The target was a flavodoxin-like domain-containing protein from Candidatus Lokiarchaeota archaeon.

Target sequence: MSKAIIIYNTRSGNTKLLAEKIMKRFEDLGTSVEIYRDKKFKSIDSIKSFDIIGLGSPTHAGQMARTFKKFLKKVNQLNLQGKKLIVFGTGADPKSPPKICNDIKEMVSPTGLQVIAEIGCVTKPTDDINKEIENSIQKDMF

Starting minibinder: MEEEEERKELEERIDRVWDLFEEYADEFEYYANYGRKDRKRWRELYRIYEKHFRKALEIIEAEGISDSEKERRLRGLAEELREIFEEAKRRKQ

Structure prediction before any mutation:
């Protein structure tokens, strides 16, 4: 049975809400899931015990949150070959959510993670994003 | 030993100044894209913010500037943004 971890940064709460919706999707699929804010997650090596890794950040003027970038520099040193990646992000500018997803993918590409979903949300996530999450995260992917 | 502690304290001060830039980004980006009133003004203020943020990125990434000088320049930019932010907040009502 697959085991998921979601690690996110947030400032205004939008990325936290998006991370929680993704967590609920895993719960609805019967998949074990843990969720952490990057500041609270100290055991970088423990990521290796998970099959699915979710990584998400807000944007600030088109840039990933600085503390999350520092966190990803630690993650990108791990060998995570064979594991699945979900990237997600938020931003007020409509161009920002796709950009942050691409930036996260680029930063962790040395790990060998296989991207299976990218979820971007402009401003506050509402129930409208639930259908996109359902389409992006399906049981047969893991 | 004393230099190492000074460097750590300086890095923390730089990080705190950077937190201000990220906080302002959320406010200006939101109102520039979705504000009900004064959206045109918020877009102009956001362009000023973007210009300051780009300068801040250049400063923090510069190789020829000491960390002490980086902090000084970043605080100057942050103070300019604080004034813009306070003015924008007064008109929001």

Every structure and every effect on binding here was computed, not measured.

## Round 1: E23Q

We began on the binder's first helix with E23Q, which neutralized a glutamate lying against the target's Arg11. Computed binding went up, and this became the running best. The glutamine only grazed Arg11, so the contacts did not explain the gain.

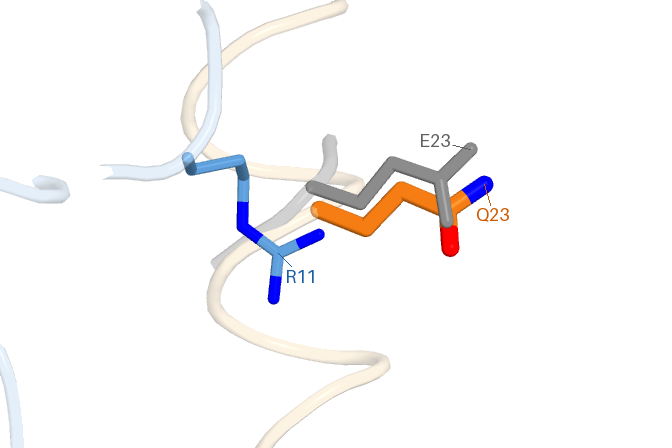
E23Q beside target Arg11, with the old side chain in gray, the new one in orange and the target in blue. Dashes in these pictures mark polar contacts in a single prediction; the text counts only contacts that most of the models share.

## Round 2: E22V

Next door, E22V replaced a glutamate that rested on target His60 and hydrogen-bonded to the backbone of target Arg66. The predicted loss was large, and the binder could no longer be placed reliably. A short, nonpolar valine presumably could not supply that bond.

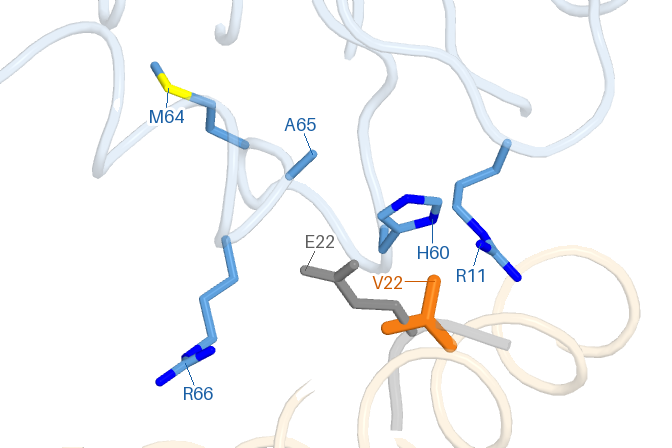
E22V among target Arg11, His60, Met64, Ala65 and Arg66.

## Round 3: D19W

D19W put tryptophan where an aspartate had formed a salt bridge with target Arg11. Computed binding went down. The ring lay against Arg11, and binder Glu22 gained a backbone hydrogen bond to target His60, but these apparently could not replace the charge pair.

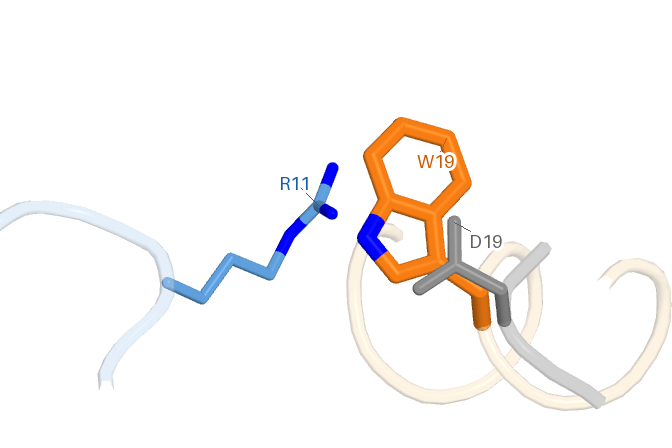
D19W beside target Arg11.

## Round 4: R82K

On the binder's third helix, R82K exchanged an arginine that had no lasting contact with the target. Computed binding held about level. Although binder Glu22 picked up a salt bridge to target Arg11, the lysine itself stayed unengaged, probably why it mattered so little.

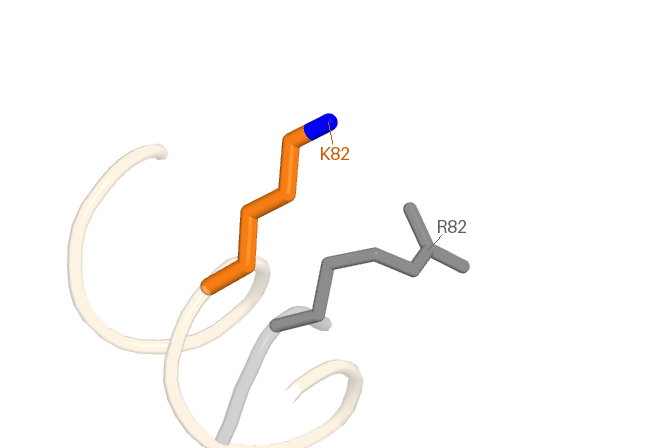
R82K, with no target residue near enough to draw.

## Round 5: E22Q

E22Q returned to the glutamate that met target His60 and the backbone of Arg66. Would an amide of similar size do? Computed binding fell steeply, leaving no trustworthy arrangement of the complex. Taken with valine, this suggested that the site needed the charged carboxylate itself.

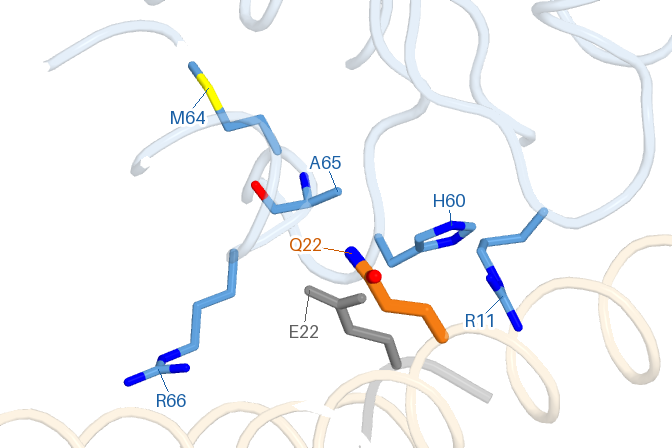
E22Q among target Arg11, His60, Met64, Ala65 and Arg66.

## Round 6: F53T

On the second helix, F53T replaced a phenylalanine nestled against target Ala61 and Gln63. A large predicted loss followed, and the binder's placement became uncertain. Threonine was probably too small and polar to cover the surface that the ring had covered.

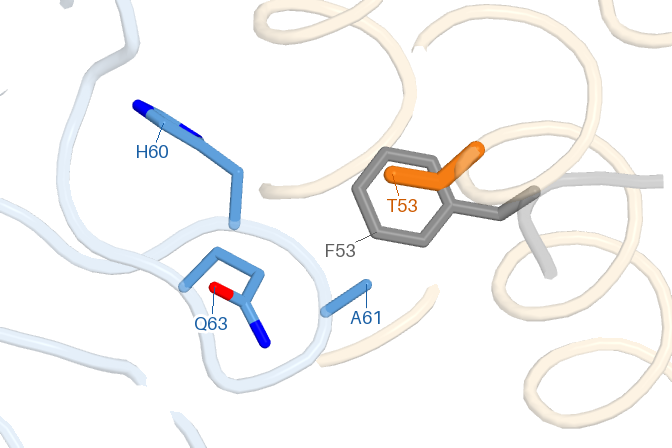
F53T facing target His60, Ala61 and Gln63.

## Round 7: K40E

K40E reversed the charge of a second-helix lysine with no regular partner on the target. Computed binding was essentially unchanged. The glutamate found no partner either, so charge here seemed unimportant.

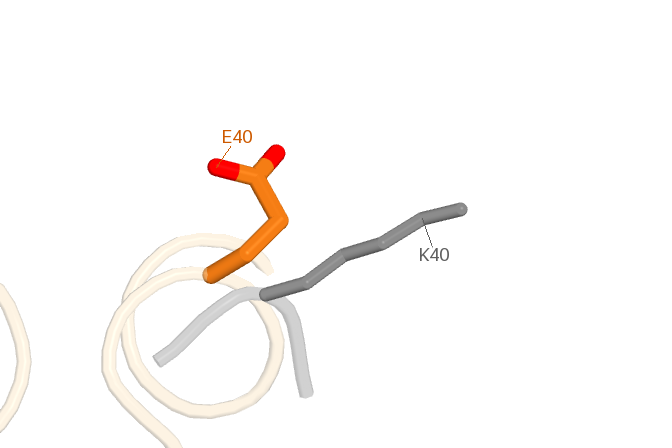
K40E, with no target residue near enough to draw.

## Round 8: Y49Q and L57K

Two second-helix substitutions came together: Y49Q, where tyrosine touched target Ala61, and L57K, where leucine touched target Gln63. The pair brought a predicted loss. Binder Gln49 held no stable contact, and Lys57 sat near the target's similarly charged Lys69. Binder Phe53 also left target Gln63, while binder Glu29 moved its hydrogen bond along the target backbone from Ala61 to Asp93. Lost packing and repulsion were both plausible causes, but could not be separated.

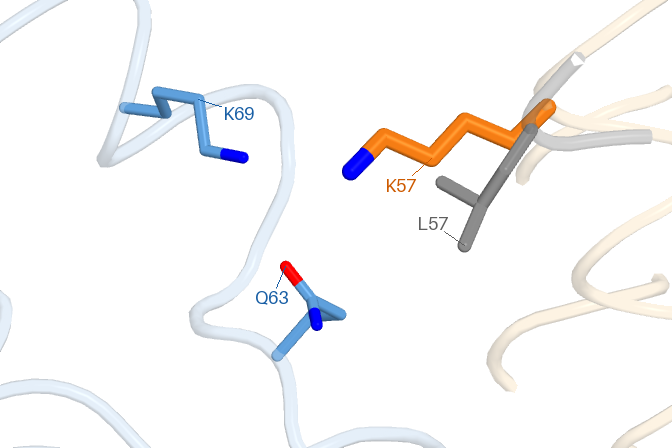
L57K near target Gln63 and Lys69.

## Round 9: D19N and F53L

D19N neutralized the aspartate paired with target Arg11, while F53L removed the ring lying on target Ala61 and Gln63. Computed binding went far down. With no dependable model of the complex, new contacts could not be read, and either substitution might have been responsible.

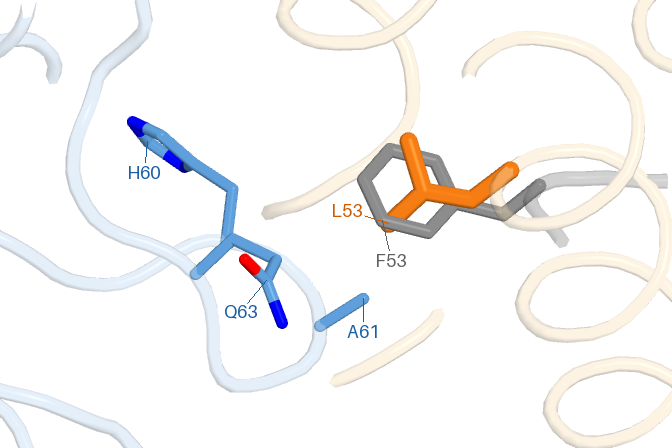
F53L laid onto the earlier design's pose, by target His60, Ala61 and Gln63.

## Round 10: W18Y

W18Y shrank a first-helix aromatic that leaned on target Arg66. There was no clear predicted gain or loss. Tyrosine kept the contact, suggesting that either flat ring could support the arginine. Elsewhere, binder Glu22 gained a salt bridge to target Arg11, and binder Glu29 lost its bond to the backbone of target Ala61. The running best kept tryptophan.

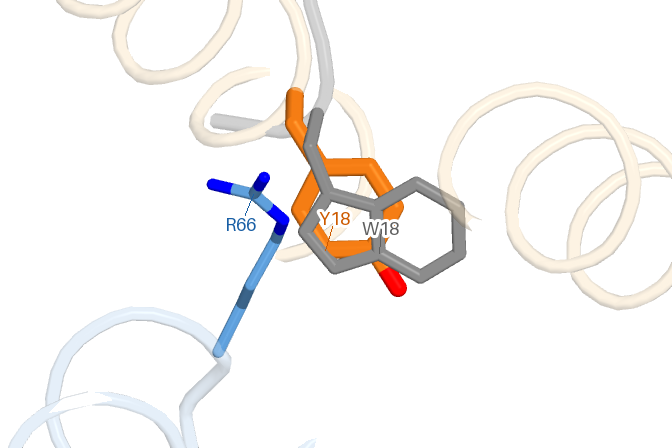
W18Y beside target Arg66.

## Round 11: D19N

Now D19N came alone, at the aspartate bridged to target Arg11. The result was a predicted loss. Asparagine still hydrogen-bonded to Arg11, and binder Glu22 added a backbone bond to target His60, but as with tryptophan, the missing charge seemed to matter. The drop was milder than in round 9, implying that F53L had added to the damage there.

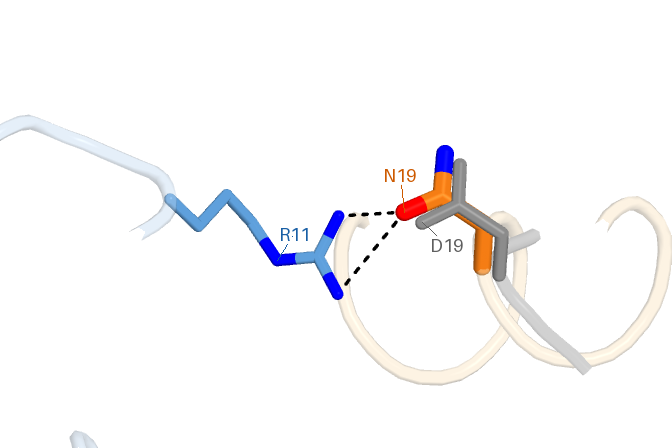
D19N beside target Arg11.

## Round 12: D26Y and I60V

D26Y replaced a first-helix aspartate that had a salt bridge to target Arg11 and a hydrogen bond to target His60. Alongside it, I60V trimmed a second-helix isoleucine touching target Arg66. Computed binding went up, and both joined E23Q in the running best.

The tyrosine settled on target Ala92, while the valine scarcely reached Arg66. Binder Glu22 now hydrogen-bonded to target His60, and binder Glu29 traded its bond to the backbone of target Ala61 for one to that of Asp93, which it also lay against. The new aromatic packing may have helped, though neither substitution was tested alone.

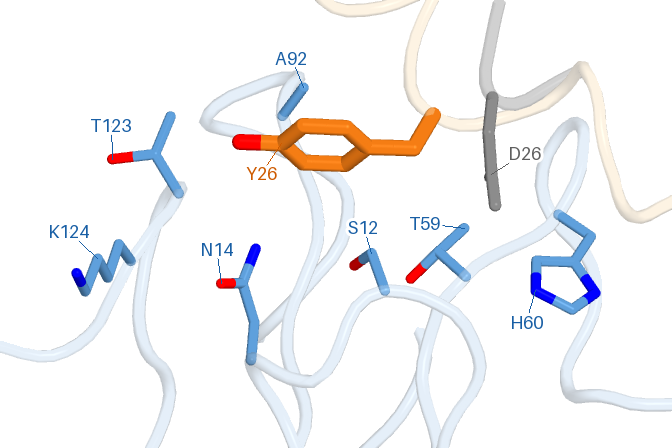
D26Y with target residues including Ser12, His60, Ala92 and Thr123.

## Round 13: Y26E and N33A

Y26E replaced that tyrosine on target Ala92, and N33A shortened a first-helix asparagine that brushed target Ala92, Asp93 and Pro94. The predicted loss was large. The new glutamate touched target Arg11, Ser12 and His60 and hydrogen-bonded to Ser12, while the alanine had no lasting partner. Binder Glu22 swapped its bond to target His60 for a salt bridge with Arg11, and binder Glu29 lost contacts at target Ala92 and Asp93. The new polar contacts apparently could not offset a looser hold on that loop.

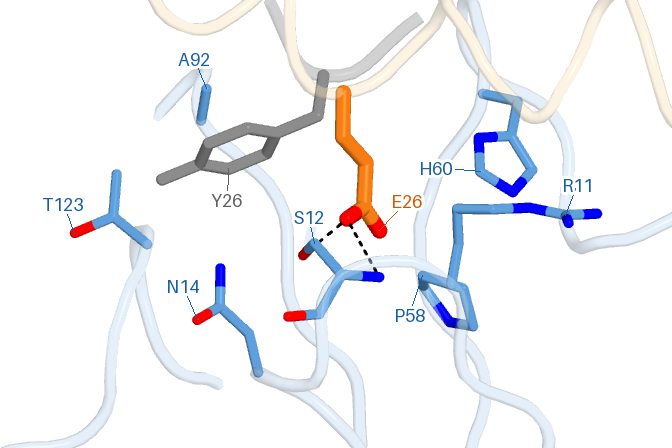
Y26E with target residues including Arg11, Ser12, His60 and Ala92.

## Round 14: D15S and Y34F

On the first helix, D15S removed an aspartate salt-bridged to target Arg66 and Lys70. Y34F took the hydroxyl from a tyrosine that touched target Ala92 and Thr123 and bonded to the Ala92 backbone. Computed binding went down.

The serine made no stable contact, and the phenylalanine lay against target Pro94, Val122 and Thr123 without the hydrogen bond. Binder Glu22 lost its bond to target His60, and binder Glu29 shifted back from target Asp93 to Ala61. Either deleted polar group could have accounted for the loss.

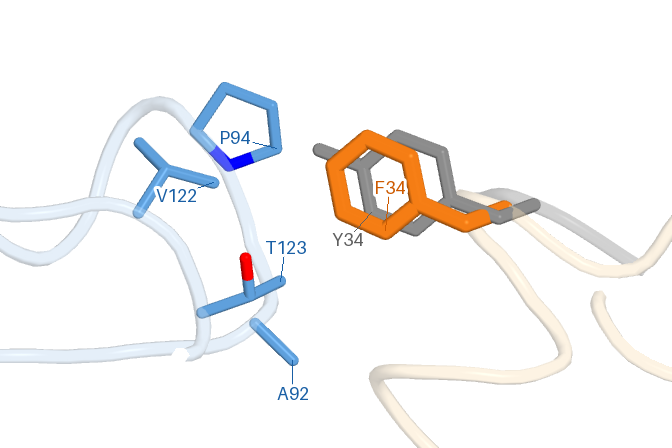
Y34F among target Ala92, Pro94, Val122 and Thr123.

## Round 15: N33D and F53M

N33D put a charge where asparagine skimmed target Ala92, Asp93 and Pro94, and F53M replaced the ring now touching target His60, Ala61 and Gln63. Computed binding dropped sharply, and no convincing complex emerged. Repulsion from target Asp93, loss of the rigid ring, or both may have been to blame.

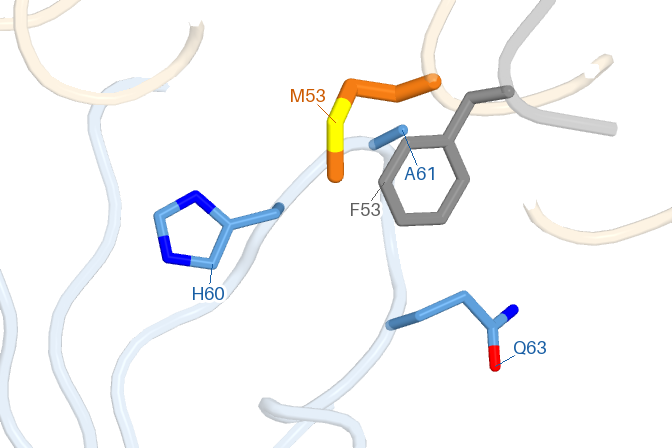
F53M facing target His60, Ala61 and Gln63.

## Round 16: Y26P

Y26P changed only the tyrosine resting on target Ala92. It produced a large predicted loss. Proline touched target Arg11 and Ser12 instead. Binder Glu22 again traded its target His60 bond for a bridge to Arg11, binder Gln23 left that arginine, and binder Glu29 lost its bond to the target's Asp93 backbone. Proline strains helices, so the cost may have gone beyond the missing ring.

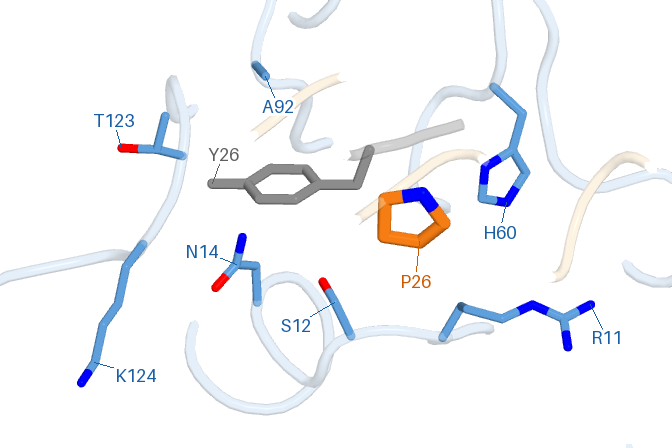
Y26P with target residues including Arg11, Ser12, His60 and Ala92.

## Round 17: D15E

D15E lengthened, by one carbon, the acid paired with target Arg66 and Lys70. Computed binding went up greatly, making this the running best. Glutamate kept the salt bridges and also lay along Arg66, as binder Val60 now did. Binder Glu22 gained a backbone hydrogen bond to target Arg11 as binder Gln23 withdrew from it, and binder Asn33 closed onto target Asp93. The extra reach probably allowed charge pairing and packing together.

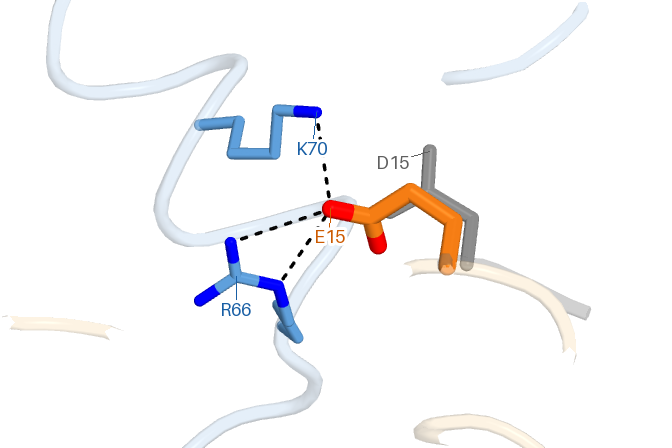
D15E beside target Arg66 and Lys70.

## What this target wanted

The best design overall carried D15E, E23Q, D26Y and I60V, with a confidently modelled interface and a large predicted gain over the start.

Final sequence: MEEEEERKELEERIERVWDLFEQYAYEFEYYANYGRKDRKRWRELYRIYEKHFRKALEIVEAEGISDSEKERRLRGLAEELREIFEEAKRRKQ

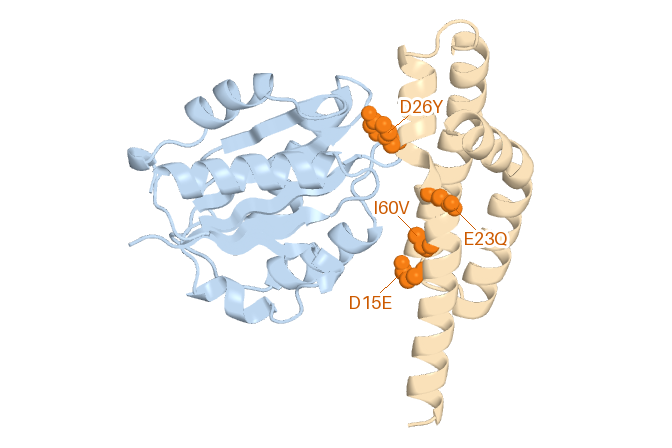
The final complex, with the target pale blue, the binder pale orange and side chains that differ from the start as orange spheres.

So what did the predictions favor? First came acids on the binder's first helix: the longer Glu15 for target Arg66 and Lys70, Asp19 for target Arg11, and Glu22 for target His60 and the Arg66 backbone. Not every acid helped, since neutral glutamine was preferred at binder position 23.

They also favored aromatic rings on the target's loops. Binder Phe53 covered target His60, Ala61 and Gln63, supported by binder Tyr49 and Leu57. Binder Tyr26 and Tyr34 met target Ala92 and Thr123, as did the untested Tyr30, with binder Glu29 hydrogen-bonding nearby. Much of this evidence came from paired substitutions. Binder position 18 accepted tryptophan or tyrosine against target Arg66, while the substitutions at 40 and 82 made little difference.

The predictions argued against removing the charge at binder positions 19 or 22, replacing the ring at 53, or putting proline at 26. More tentatively, they disfavored a small neutral residue at 15, losing the hydroxyl at 34, and adding like charges beside the target's Lys69 or Asp93.